Substitutions in a nanobody against a TIGR02450 family Trp-rich protein

The target is a TIGR02450 family Trp-rich protein from Pseudomonadota: MNKIHPKKLLHSKWTATSPKNKEKHFVVTEMELDEDGNVVQCVIEAVMSKREQEMNWQDLKDPELWRQGWK

The starting nanobody, numbered sequentially along its chain, is: EVQLLESGGGEVQPGGSLRLSCAASGFTFRLNLMSWYRQAPGKQREWVSEIWTNGDTYYAESVKGRFTISRDNAKNTLYLQMSSLRAEDTAVYYCAKAKNPFIESANAHWGQGTLVTVKP

Computed backbone of the complex, before any changes:
Amino acid sequence: MNKIHPKKLLHSKWTATSPKNKEKHFVVTEMELDEDGNVVQCVIEAVMSKREQEMNWQDLKDPELWRQGWK
Amino acid sequence: EVQLLESGGGEVQPGGSLRLSCAASGFTFRLNLMSWYRQAPGKQREWVSEIWTNGDTYYAESVKGRFTISRDNAKNTLYLQMSSLRAEDTAVYYCAKAKNPFIESANAHWGQGTLVTVKP
Repeated sequence: MNKIHPKKLLHSKWTATSPKNKEKHFVVTEMELDEDGNVVQCVIEAVMSKREQEMNWQDLKDPELWRQGWK
Repeated sequence: EVQLLESGGGEVQPGGSLRLSCAASGFTFRLNLMSWYRQAPGKQREWVSEIWTNGDTYYAESVKGRFTISRDNAKNTLYLQMSSLRAEDTAVYYCAKAKNPFIESANAHWGQGTLVTVKP
């Protein structure tokens, strides 16, 4: 399991292990927490296309789907 | 919870036009890739079109030039304008939200569907 903290997600860099459309590299571009520290918004952006997509931040914990950093 | 509600289906003559709508809630609409699928009787559900958050659009070859996908982010609504309809376009049309469009095996949330029938 990838070790990540919600407070360190913004601007974090990620690599998709089985990318669709040959887009490997991503950056978290938006992150919001509520008063209790829960993530209520997480947006990832494909570096090459600049396409943004809302995501469940907990999916980043799965090393079968994501690798931390640009690999 | 994600909710997708399609409307605008009905009967139409060959060569006719219809506009489908999908009202969305339970997620930030403008930040999600949206797509249309369809399922004809006895066939597997097939991809028809998608529109990305930056406005890029893509179409199945069978509908290219006849169908136009669009979105209104202020109204949380996805559209499919269908023109030059043919008998083979008869199907239940589904609005879909991909759970992760960047990953090969991503699942989707689906609406209930709206029936389009093109009469001979």

All structures and binding outcomes here come from a model, and none has been measured.

The first mutant changes asparagine 32 to aspartate in CDR1, and predicted binding is greatly reduced. The binder's Asn32 hydrogen bonds to the target's Gln53 and Glu54, whereas the aspartate version cannot be placed reliably on the target. A likely reason is that aspartate gives up the amide's hydrogen bond donor and brings a negative charge next to Glu54. The starting sequence remains the working design.

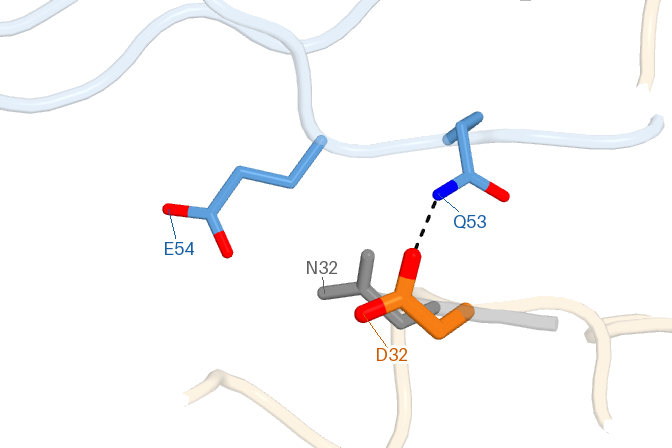
Asparagine 32 to aspartate beside target Gln53 and Glu54, with the old side chain gray, the new one orange and target residues blue. The close-ups each come from a single predicted structure, whose polar contacts are dashed; a bond that most other predictions lack is treated as absent in the text.

Changing leucine 33 to glutamate, also in CDR1, comes out ahead in the prediction. Leu33 contributes a backbone hydrogen bond to target Gln53. Glu33 keeps it and adds salt bridges to target Lys20 and Arg51. Elsewhere, binder Trp52 gains packing against target Asn21 and Glu23, and binder Ile103 against target Ala16, while Arg51 loses its contacts with binder Asp56 and its hydrogen bond to binder Tyr58. An acid reaching both basic side chains seems to be worth that trade, and this mutant becomes the working design.

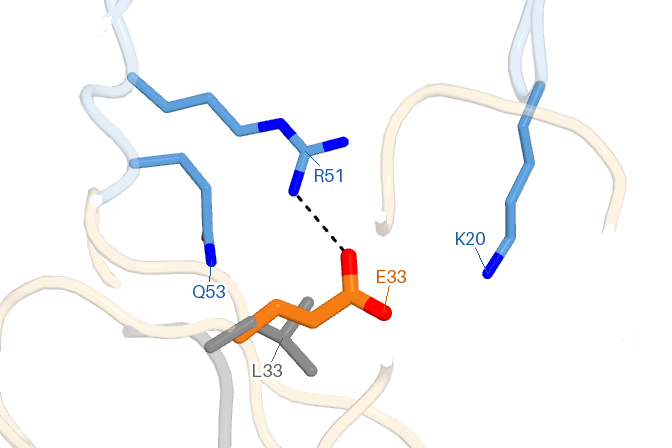
Leucine 33 to glutamate, with target Lys20, Arg51 and Gln53.

In CDR2, threonine 53 to asparagine scores far below the working design. Either side chain hydrogen bonds to the backbone of target Glu52, but asparagine lacks threonine's packing against that residue. Other binder contacts also go: Asn32 with target Gln53, Trp52 with target Glu23, and Asn54 with target Arg51. This suggests that threonine's compact, branched shape helps seat the loop.

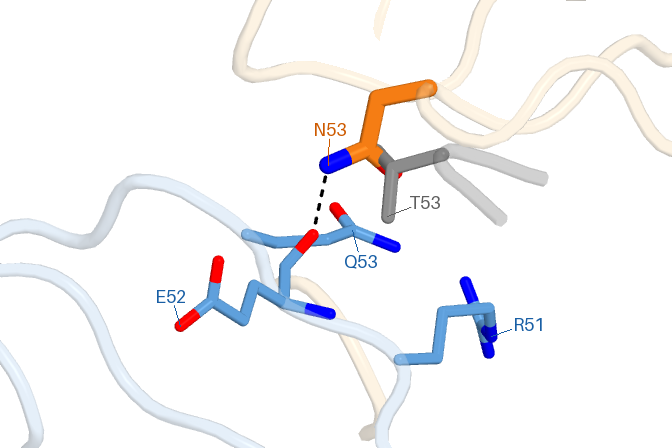
Threonine 53 to asparagine, with target Arg51, Glu52 and Gln53.

For tryptophan 52 to tyrosine in CDR2, the predicted effect is strongly negative. Trp52 lies against target Asn21, Glu23 and Arg51. Tyrosine trades Glu23 for Lys20 and adds a hydrogen bond to Asn21, and binder Leu31, Tyr58 and Pro101 pick up contacts too. However, binder Thr28 stops hydrogen bonding to target Glu54, as does binder Asn32 to target Gln53. The smaller ring may let the nanobody settle differently at the expense of CDR1, so new local contacts need not mean a better interface.

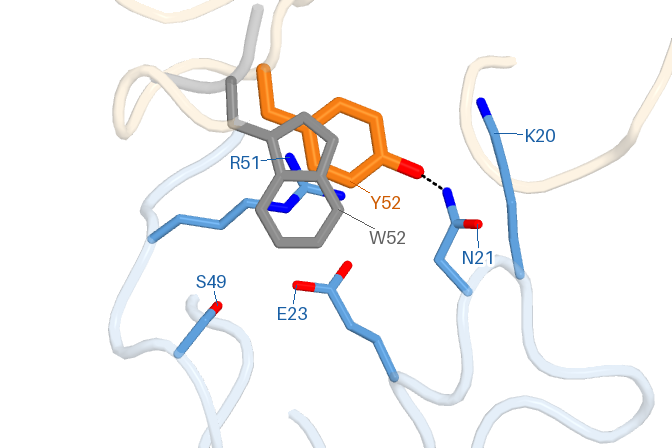
Tryptophan 52 to tyrosine, with target Lys20, Asn21, Glu23 and Arg51.

Isoleucine 103 to leucine in CDR3 leaves predicted binding essentially unchanged. Isoleucine rests on a hydrophobic patch formed by target Ala16, Leu65 and Trp66. Leucine misses Trp66 but still reaches the rest, and an equally large, greasy side chain appears to be enough. The working design keeps isoleucine.

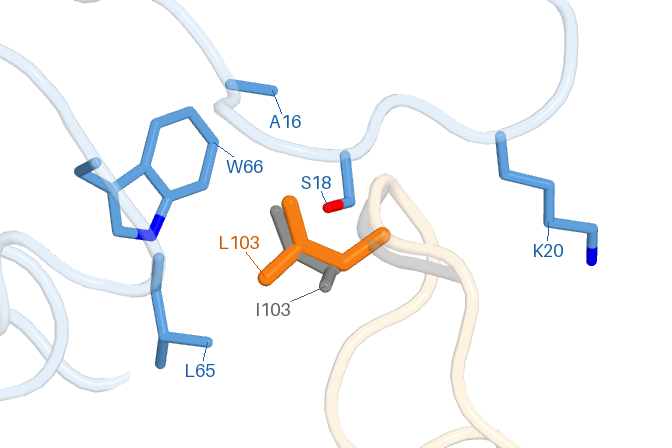
Isoleucine 103 to leucine, with target Ala16, Leu65 and Trp66.

Phenylalanine 27 to tryptophan in CDR1 comes out behind in the prediction. Phe27 only grazes target Glu54, and tryptophan makes no consistent contact with the target. The neighboring Thr28 of the binder loses its backbone hydrogen bond to Glu54, so the larger ring probably acts indirectly by altering the loop's shape.

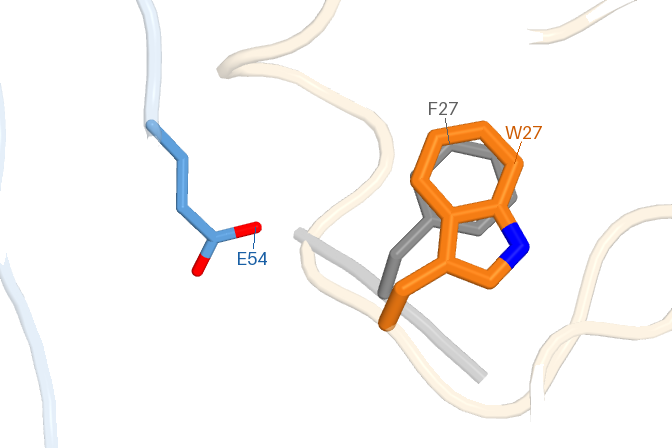
Phenylalanine 27 to tryptophan, with target Glu54.

Back in CDR2, threonine 53 to isoleucine is predicted to be very damaging. The model finds no convincing arrangement for the complex. Isoleucine preserves threonine's branching but has no hydroxyl to bond with the backbone of target Glu52, and that loss, together with the added bulk, is a plausible cause.

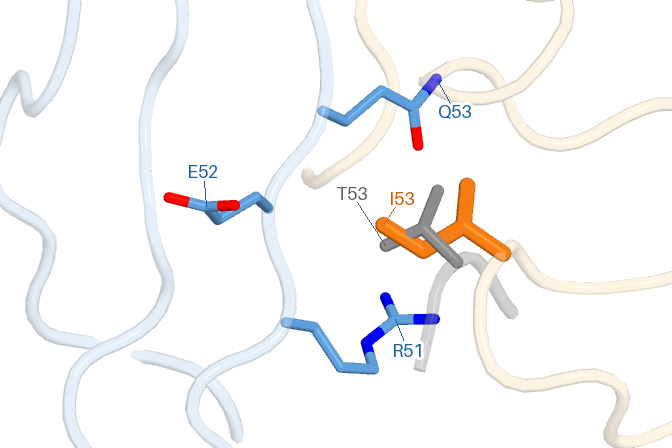
Threonine 53 to isoleucine, with target Arg51, Glu52 and Gln53.

With asparagine 54 to aspartate in the same loop, predicted binding falls sharply. Asn54 sits against target Arg51, and the mutant has no dependable binding orientation. An acid beside an arginine looks attractive on paper, so the original contact does not explain this result.

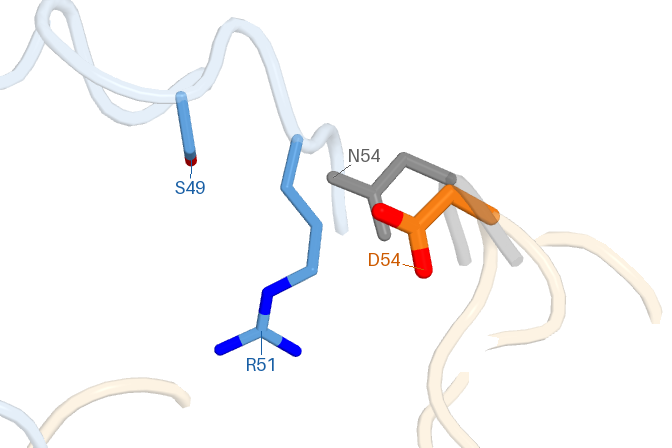
Asparagine 54 to aspartate, with target Ser49 and Arg51.

The CDR3 substitution isoleucine 103 to glutamate scores far below the working design. Where isoleucine covers target Ala16, Leu65 and Trp66, the glutamate mutant yields no well-defined complex. Burying a carboxylate on this patch would strip away its water without supplying a countercharge, which probably accounts for the result.

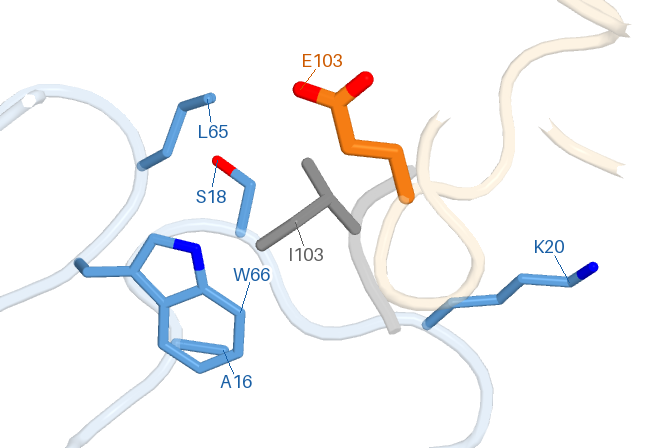
Isoleucine 103 to glutamate, overlaid on the working design's pose, with target Ala16, Leu65 and Trp66.

When CDR1 takes the substitution asparagine 32 to glutamine, predicted binding is improved. Asparagine's hydrogen bonds to target Gln53 and Glu54 give way to a bond from glutamine to the Glu54 backbone. Binder Asn100 also gains a hydrogen bond to target Asp59, while binder Trp52 and Thr53 lose their packing against target Glu23 and Glu52, respectively. Unlike aspartate, glutamine remains a neutral donor, and its extra reach may suit the target's main chain better. Gln32 joins Glu33 in the working design.

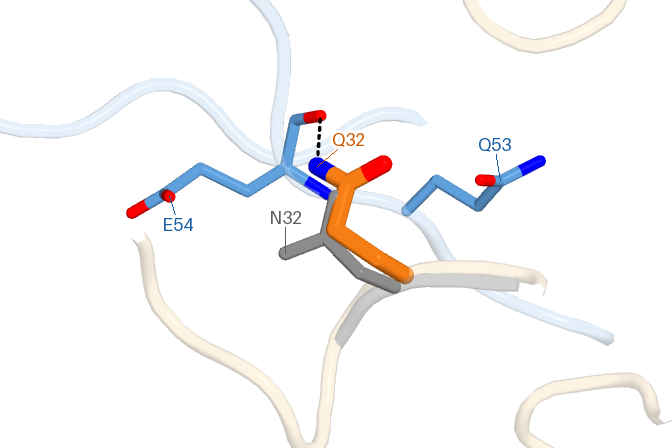
Asparagine 32 to glutamine, with target Gln53 and Glu54.

Tryptophan 52 to lysine in CDR2 comes out far behind this working design in the prediction. Tryptophan leans on target Asn21 and Arg51. Lysine still touches Arg51, but places its positive charge close to both that residue and target Lys20. Repulsion and the loss of the broad ring likely outweigh the new packing between binder Glu33 and target Gln53. Since neutral tyrosine also fares badly, charge is probably only part of the problem.

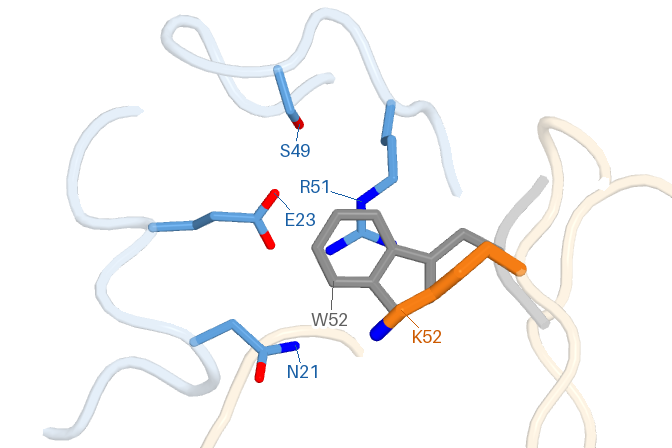
Tryptophan 52 to lysine, with target Asn21, Glu23, Ser49 and Arg51.

Changing isoleucine 103 to asparagine in CDR3 has a large negative predicted effect. The nanobody shifts, and residue 103 leaves target Ala16, Leu65 and Trp66 for Met55. Binder Arg30 gains salt bridges to target Glu30 and Glu52, and binder Leu31 meets target Val43, but hydrogen bonds from binder Thr28, Leu31 and Gln32 to target Glu54 are lost. As with glutamate, a polar side chain seems unable to hold CDR3 on the hydrophobic patch.

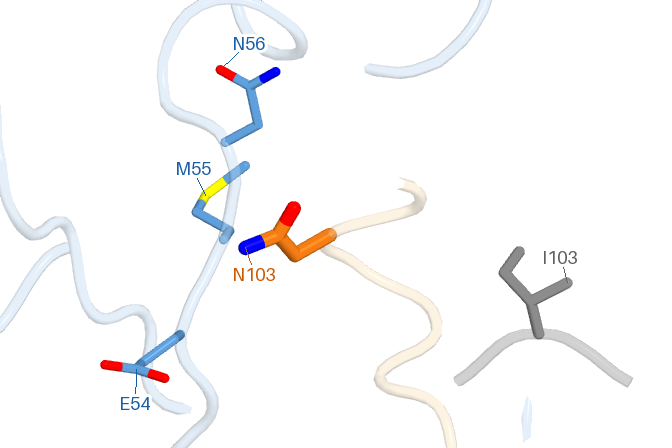
Isoleucine 103 to asparagine, with the earlier binder overlaid on the mutant's pose beside target Glu54, Met55 and Asn56.

Asparagine 54 to phenylalanine in CDR2 is predicted to be severely damaging. Asparagine fits against target Arg51, but with phenylalanine the model cannot settle on a docking position. The ring may be too large, although size cannot explain the aspartate result. Taken together, these mutants suggest a need for something both small and neutral.

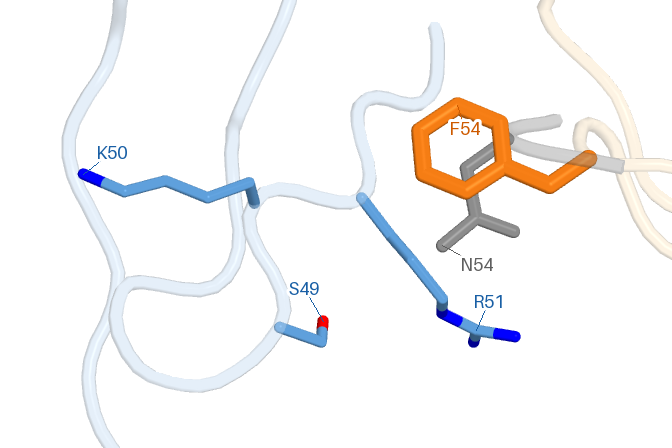
Asparagine 54 to phenylalanine, with target Ser49, Lys50 and Arg51.

In CDR3, phenylalanine 102 to methionine greatly reduces predicted binding. Phe102 nestles among target Phe26, Ile44, Ala46, Arg51 and Gln53, while its backbone hydrogen bonds to that of target Lys20. The methionine mutant gives no trustworthy complex. Although hydrophobic, a thin, flexible chain presumably cannot fill this pocket as a flat, rigid ring does.

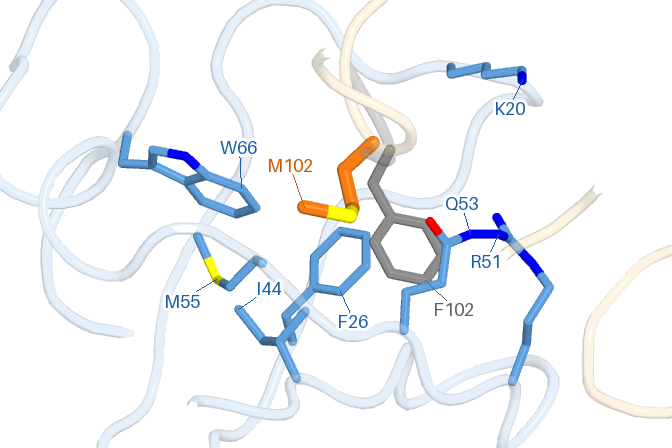
Phenylalanine 102 to methionine, with target Lys20, Phe26, Ile44, Arg51 and Gln53.

The CDR2 mutant threonine 53 to tyrosine scores far below the working design. Threonine hydrogen bonds to the backbone of target Glu52, and with tyrosine the nanobody's placement becomes uncertain. Tyrosine has a hydroxyl too, but carries it at the far end of a ring, probably well beyond where that bond needs it.

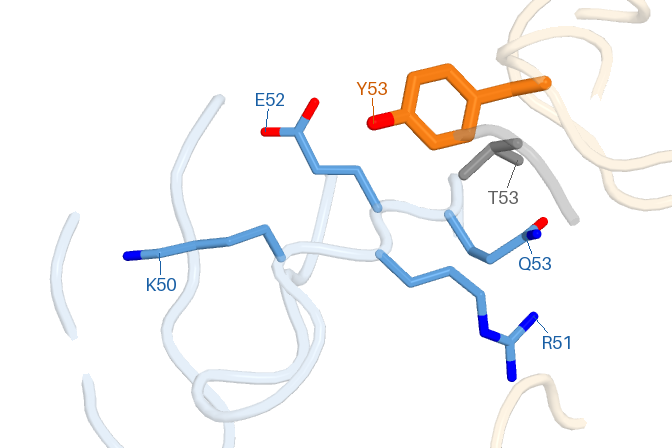
Threonine 53 to tyrosine, with target Lys50, Arg51, Glu52 and Gln53.

Glutamate 104 to glycine in CDR3 is predicted to be advantageous. Glu104 rests against target Ser18 and forms a main-chain hydrogen bond with it. Glycine keeps the bond and gives up the packing, and binder Ile103 no longer touches target Ala16. No new contact explains the gain. Glycine may let the loop bend with less strain, or the charge may simply have been unhelpful. Gly104 is carried into the working design.

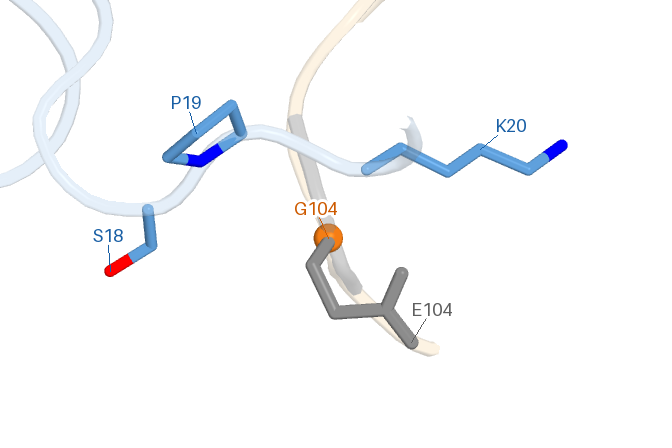
Glutamate 104 to glycine, with target Ser18, Pro19 and Lys20.

For phenylalanine 102 to valine, also in CDR3, the predicted effect is heavily negative. No reliable bound structure emerges. Valine is likely too short to span the pocket lined by target Phe26, Ile44 and Ala46, and like methionine it suggests that hydrophobicity alone is insufficient here.

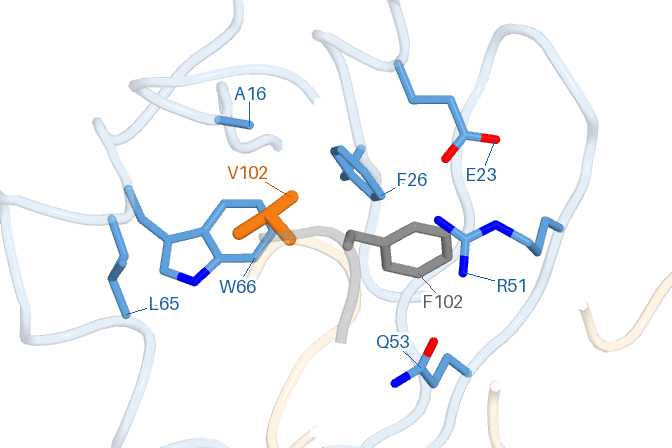
Phenylalanine 102 to valine, with target Phe26, Arg51 and Gln53 among the surrounding residues.

The best design overall combines leucine 33 to glutamate, asparagine 32 to glutamine and glutamate 104 to glycine. It comes out far ahead of the starting nanobody in the prediction, and its interface is modelled with confidence.

Its sequence is: EVQLLESGGGEVQPGGSLRLSCAASGFTFRLQEMSWYRQAPGKQREWVSEIWTNGDTYYAESVKGRFTISRDNAKNTLYLQMSSLRAEDTAVYYCAKAKNPFIGSANAHWGQGTLVTVKP

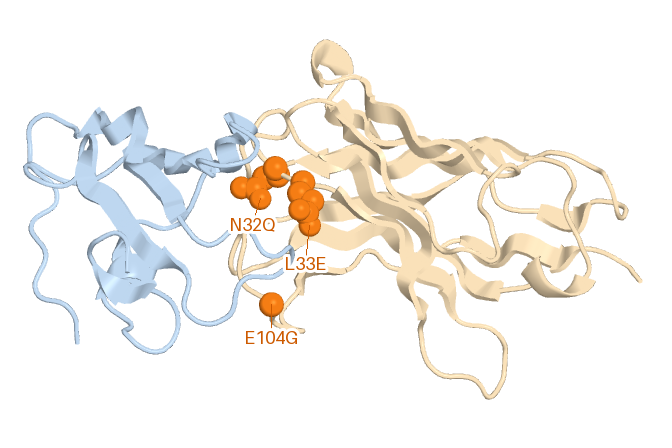
The whole final complex, with the target pale blue, the binder pale orange and side chains that differ from the start as orange spheres.

For this target, the predictions favor a hydrophobic anchor in CDR3. That means phenylalanine at binder position 102, in the pocket by target Phe26, Ile44 and Ala46, and isoleucine or leucine at 103, against the patch around target Leu65. Main-chain hydrogen bonds to target Lys20 and Ser18 flank this anchor, and binder position 104 does better as glycine than as glutamate.

In CDR1, they favor glutamate at 33 to pair with target Lys20 and Arg51, and a neutral amide at 32, preferably glutamine, which joins binder Thr28 and Leu31 in hydrogen bonding to target Glu54. In CDR2, they favor tryptophan at 52 and asparagine at 54 against target Arg51, with the small hydroxyl-bearing threonine at 53 bonded to the backbone of target Glu52.

On the binder, the predictions argue against polar residues at 103, nonaromatic replacements at 102, aspartate at 32 or 54, a smaller ring or positive charge at 52, and extra bulk at 27, 53 or 54.